The target is a phosphopantetheine-binding protein from Actinomycetes.

Target sequence: MSDDTGSAIDALDAAEFPLTRESVVADIAEVLGVERQAVTGGTDLIDHGLDSIRTMYLVEKWQALGVDIQFFDLVDDSTVDGWWRALEAKMKDGGGES

Starting nanobody, numbered sequentially along the chain: QVQLVESGGGSAQPGGSLRLSCAVSGSLSNFVVVGWFRQAPGKQRELVARIASYNGYANYADSVKGRFTISRDNGWNTVYLQSNSLKPEDSAVYYCNVLDFPSPSTGPLHYWGQGTQVTVSS

All structures and binding outcomes are computed rather than measured.

## Mutant 1: Tyr57Asp

According to the prediction, the Tyr57Asp mutant binds far worse than the starting design. Binder Tyr57, in CDR2, lies against a target loop formed by Ala15, Glu16, Phe17 and Pro18. With aspartate, the complex cannot be modelled reliably. The mutation probably removes useful aromatic packing while bringing a negative charge near target Glu16.

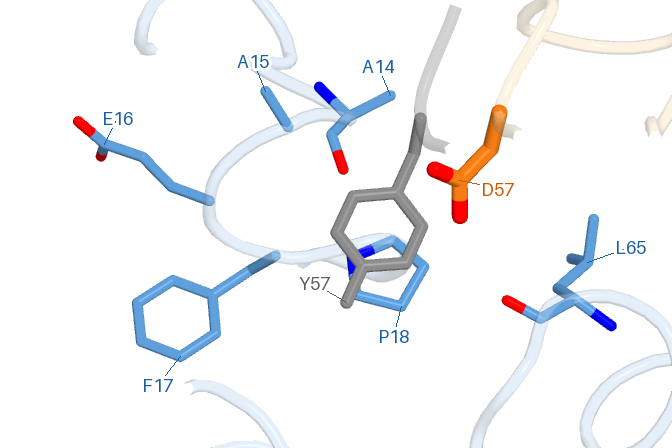
Tyr57Asp beside target residues Ala14 to Pro18 and Leu65, with the old side chain gray, the new one orange and target residues blue. Each close-up shows one of several predicted models, with close polar atoms joined by dashes; some don't hold up in repeat predictions, and the text doesn't count them.

## Mutant 2: Tyr57Gln and Asn59Lys

Together, Tyr57Gln and Asn59Lys are predicted to be highly unfavorable for binding. The binder again loses its Tyr57 ring, along with CDR2 Asn59, which only grazes target Leu65 and Gly66. No dependable binding arrangement emerges. Because glutamine is neutral, the result suggests that the ring itself matters, although the lysine may share responsibility.

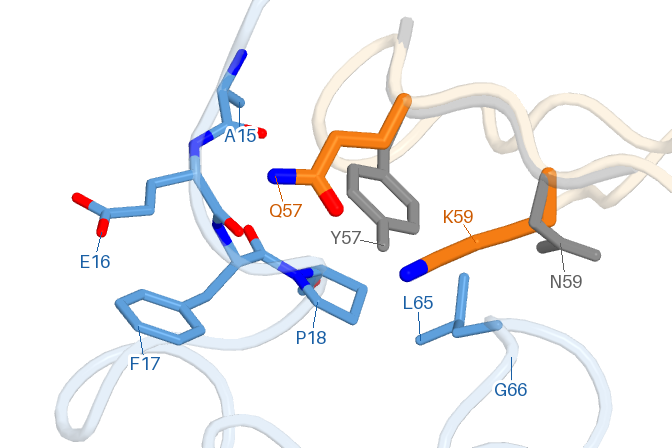
Tyr57Gln and Asn59Lys, laid onto the earlier design's pose, with target Ala15 to Pro18, Leu65 and Gly66.

## Mutant 3: Ser103Gly

Bearing Ser103Gly, the binder is expected to bind more strongly, and the mutation is carried forward. This CDR3 position hydrogen-bonds through its backbone to target Tyr57 both before and after. Binder Pro104 gains packing against target Arg54, while binder Leu99 loses contact with target Ala64. Glycine's conformational freedom may let the loop settle better against the target helix.

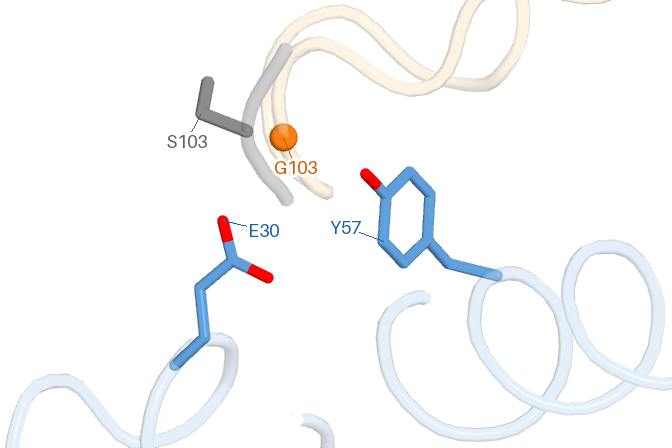
Ser103Gly with target Glu30 and Tyr57.

## Mutant 4: Phe31Trp

If the binder takes on Phe31Trp, its predicted engagement with the target is enhanced. Both side chains at this CDR1 position rest against target Lys61 and Leu65. The larger indole plausibly covers more of the leucine and of the lysine's hydrocarbon stem. The best design so far now carries Phe31Trp and Ser103Gly.

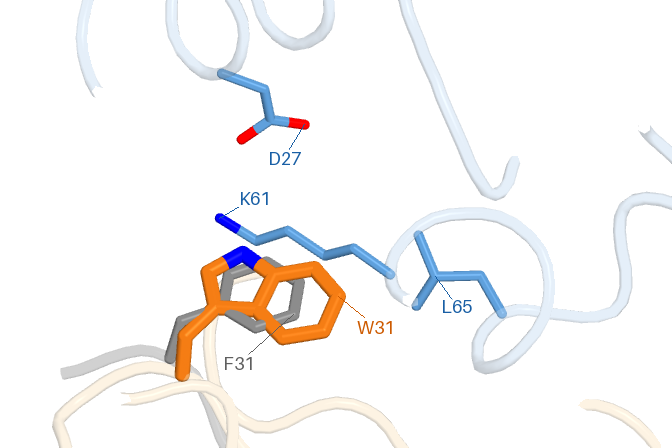
Phe31Trp with target Asp27, Lys61 and Leu65.

## Mutant 5: Gly56Asp and Gly103Ala

The mutant with Gly56Asp and Gly103Ala is computed to bind far worse than the best design so far. In CDR2, Gly56 brushes target Ala14, whereas aspartate makes no lasting contact. Binder Ala103 retains the backbone hydrogen bond to target Tyr57, but the binder's own Tyr57 loses its packing against target Glu16. Either glycine may permit a useful loop shape, and their effects cannot be separated.

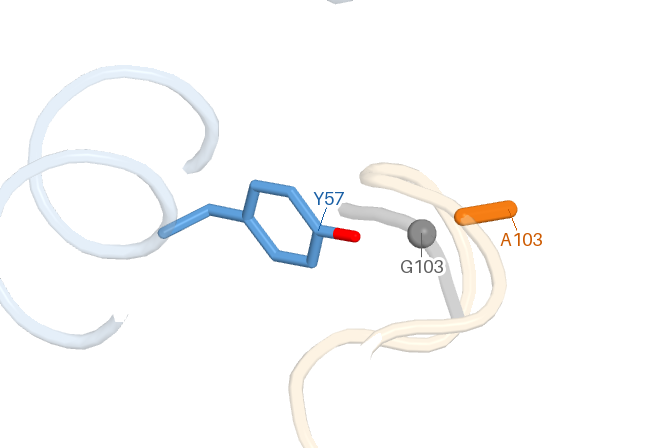
Gly103Ala with target Tyr57.

## Mutant 6: Tyr54Asp

Tyr54Asp is modelled as strongly unfavorable for binding. Tyr54 in CDR2 hydrogen-bonds to the backbone of target Pro18 and leans on target Leu65. Aspartate instead sits near the like charge of target Asp27, the binder shifts, and its Asn55 leaves target Ala15. Loss of the aromatic side chain, compounded by repulsion, is a likely explanation.

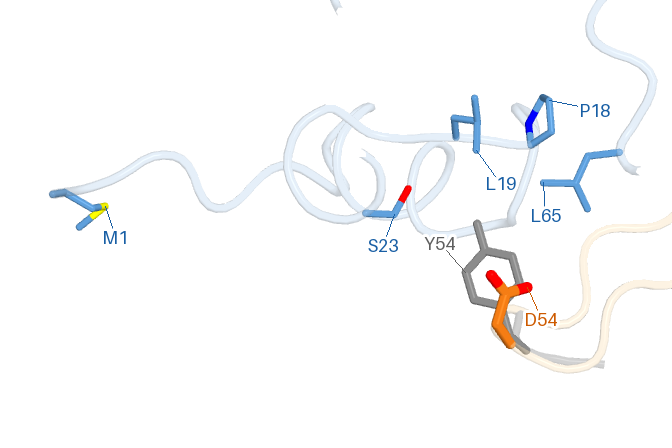
Tyr54Asp with target Met1, Pro18, Leu19, Ser23 and Leu65.

## Mutant 7: Phe101Leu

With Phe101Leu, the binder is predicted to bind much less strongly. Phe101 in CDR3 spans target Tyr57, Glu60, Lys61 and Ala64 along one helix face, and its backbone hydrogen-bonds to that tyrosine. The leucine mutant cannot be placed with confidence. Leucine is also hydrophobic, so the breadth and flatness of the ring probably matter.

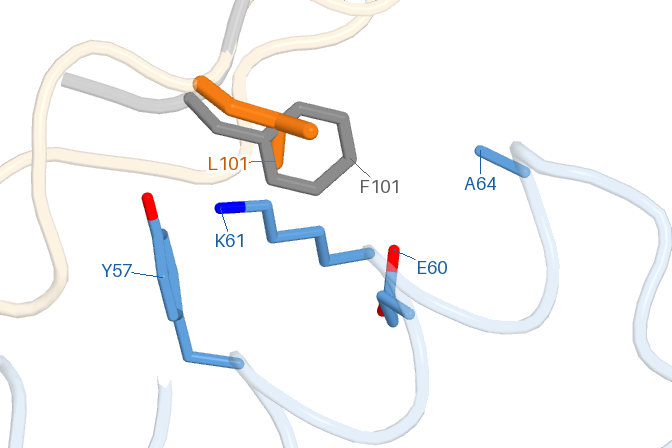
Phe101Leu with target Tyr57, Glu60, Lys61 and Ala64.

## Mutant 8: Ala58Lys and Ser105Glu

Adding Ala58Lys and Ser105Glu is expected to enhance engagement with the target, and both join the best design so far. In CDR3, Ser105 has no stable partner, whereas glutamate forms a salt bridge with target Arg54. CDR2 position 58 makes no consistent contact as either residue. The salt bridge is the more evident explanation, but the binder also repositions, and neither mutation is tested alone.

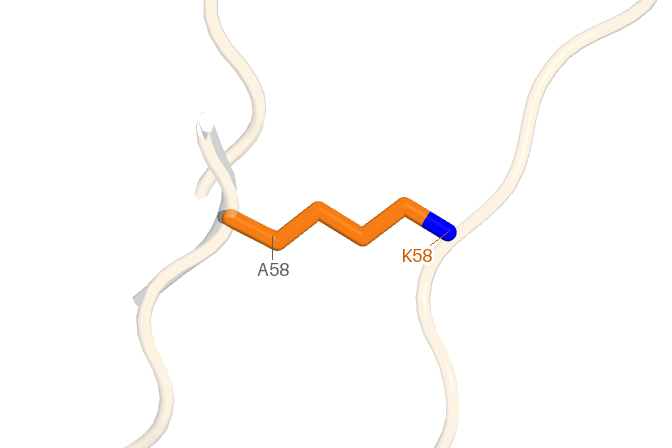
Ala58Lys, with no target residue close enough to be drawn.

## Mutant 9: Phe101Ile

According to the prediction, the Phe101Ile mutant binds far worse than the best design so far. The ring lying across target Tyr57, Glu60, Lys61 and Ala64 is removed, and again no reliable complex results. The agreement between isoleucine and leucine suggests that smaller, branched side chains cannot cover this helix face adequately.

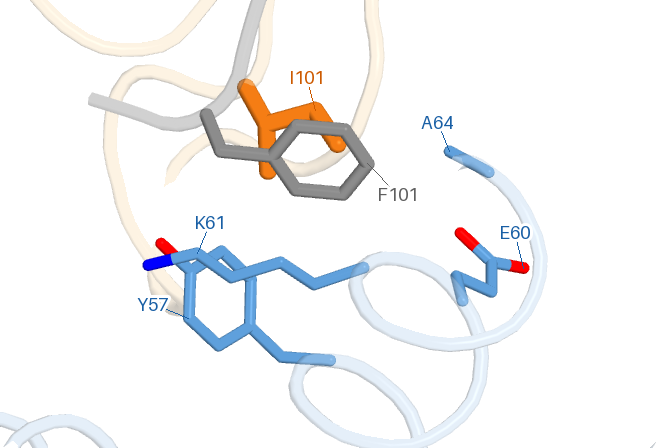
Phe101Ile with target Tyr57, Glu60, Lys61 and Ala64.

## Mutant 10: Ala52Val and Pro102Leu

The combination of Ala52Val and Pro102Leu is computed to be very unfavorable for binding. Ala52 in CDR2 makes only glancing contact with target Leu65, as does Pro102 in CDR3 with target Tyr57. The mutant has no well-defined placement, and these marginal contacts do not explain why. Valine might crowd its neighbors, or losing proline might loosen the loop beside binder Phe101.

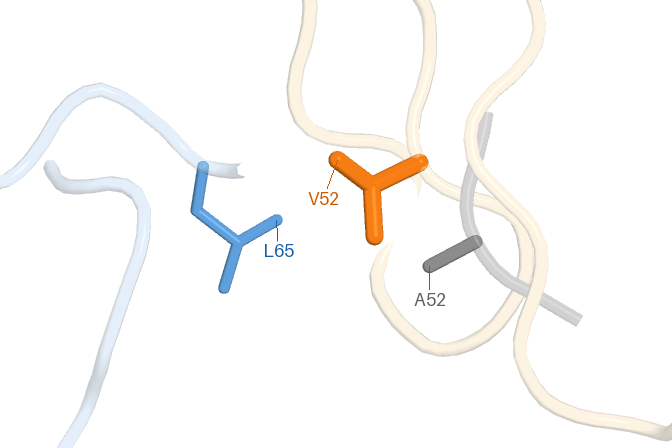
Ala52Val with target Leu65.

## Mutant 11: Asn30Ser

Bearing Asn30Ser, the binder binds with essentially unchanged predicted strength. Neither residue at this CDR1 position holds a contact with the target, so exchanging one small polar side chain for another presumably matters little. The mutation is not carried forward.

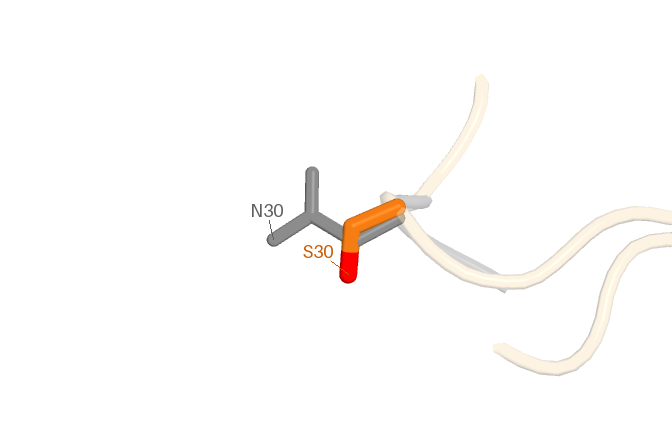
Asn30Ser, with the old binder laid onto the new pose and no target residue near enough to be drawn.

## Mutant 12: Thr106Val

If the binder takes on Thr106Val, its engagement is expected to be roughly preserved. Although the binder shifts, this CDR3 position has no persistent target partner before or after. Valine resembles threonine in size and branching, and the hydroxyl appears dispensable. The best design so far keeps threonine.

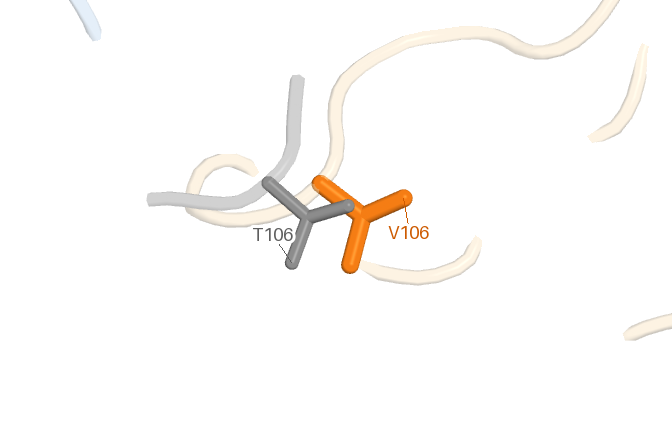
Thr106Val, with no target residue close enough to be drawn.

## Mutant 13: Trp31Tyr

The Trp31Tyr mutant is modelled to bind worse than the best design so far. Tryptophan covers target Lys61 and Leu65, whereas tyrosine maintains no target contact. The binder moves, its Arg50 losing target Leu65 and its Leu99 losing target Ala64, a contact present again in the best design so far. A smaller ring with a polar hydroxyl seems less suited to this patch.

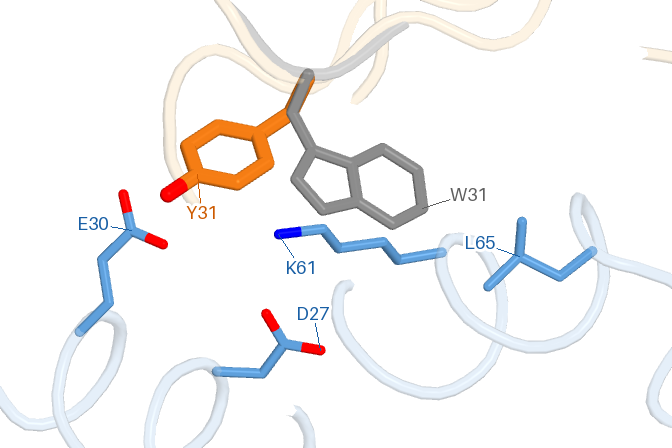
Trp31Tyr with target Asp27, Glu30, Lys61 and Leu65.

## Mutant 14: Val33Trp

Val33Trp is predicted to be strongly unfavorable for binding. Val33 in CDR1 sits against target Ala64, while tryptophan hydrogen-bonds to that residue's backbone and contacts target Leu65. As the binder repositions, its Val32 reaches target Lys61 and Leu65, and its Asn55 hydrogen-bonds to the backbone of target Phe17. However, binder Trp31 loses both packing partners, and binder Arg50 loses its hydrogen bond to the target Ala64 backbone. The added bulk apparently displaces better interactions than it creates.

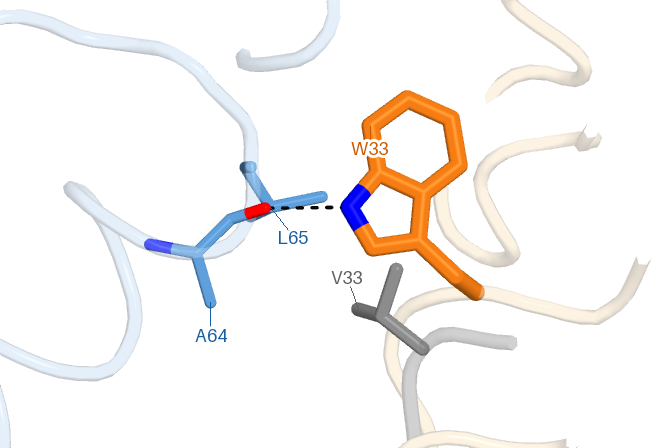
Val33Trp with target Ala64 and Leu65.

## Mutant 15: Tyr54Leu

With Tyr54Leu, the binder is expected to bind much less strongly. In the best design so far, Tyr54 only skims target Ser23. Leucine finds no stable partner, and the binder shifts. So slight a contact does not explain the loss, but the similar result with aspartate suggests that tyrosine helps shape or position CDR2.

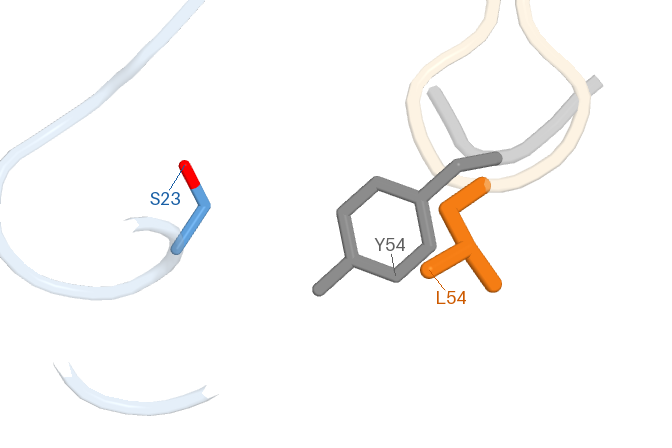
Tyr54Leu with target Ser23.

## Mutant 16: Gly107Glu

If the binder takes on Gly107Glu, its predicted engagement is severely impaired. Gly107 in CDR3 lightly touches target Tyr57, whereas glutamate makes no sustained contact. In the shifted complex, binder Phe101 loses its backbone hydrogen bond to target Tyr57, and binder Pro104 trades packing against target Arg54 for target Glu30. Glycine may allow a loop conformation that glutamate disfavors.

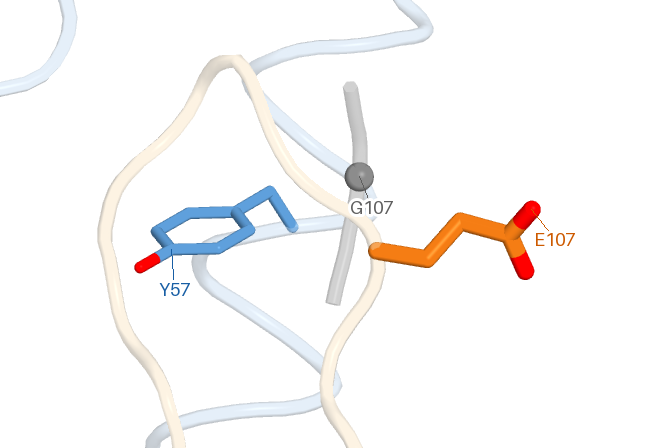
Gly107Glu with target Tyr57.

## Final design and target preferences

The best design overall is mutant 8, which carries Phe31Trp, Ala58Lys, Ser103Gly and Ser105Glu. It is predicted to bind far better than the starting design, with a confidently modelled interface.

Final sequence: QVQLVESGGGSAQPGGSLRLSCAVSGSLSNWVVVGWFRQAPGKQRELVARIASYNGYKNYADSVKGRFTISRDNGWNTVYLQSNSLKPEDSAVYYCNVLDFPGPETGPLHYWGQGTQVTVSS

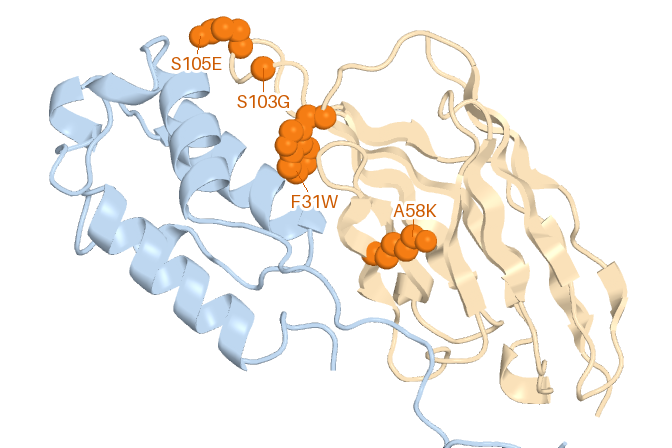
The final complex, with the target pale blue, the binder pale orange and side chains that differ from the start as orange spheres.

The predictions favor aromatic side chains against two target surfaces. On the helix, binder Phe101 spans target Tyr57, Glu60, Lys61 and Ala64, and binder Trp31 covers target Lys61 and Leu65. On the loop, binder Tyr57 meets target Glu16 to Pro18, while binder Asn55 hydrogen-bonds to the backbone of that proline. Around target Ala64, the favored binder has a compact Val33, a hydrophobic Leu99 and a hydrogen-bonding Arg50.

In CDR3, the predictions favor glycine at 103 and 107, with Pro104 and Pro108 resting on target Tyr57. Binder Glu105 complements target Arg54, although its benefit is seen only together with Ala58Lys. The predictions disfavor removing the rings at binder positions 54, 57 and 101, or introducing tyrosine at 31, tryptophan at 33 or glutamate at 107. They also argue for caution at loop glycines and prolines, even where these make little direct contact with the target.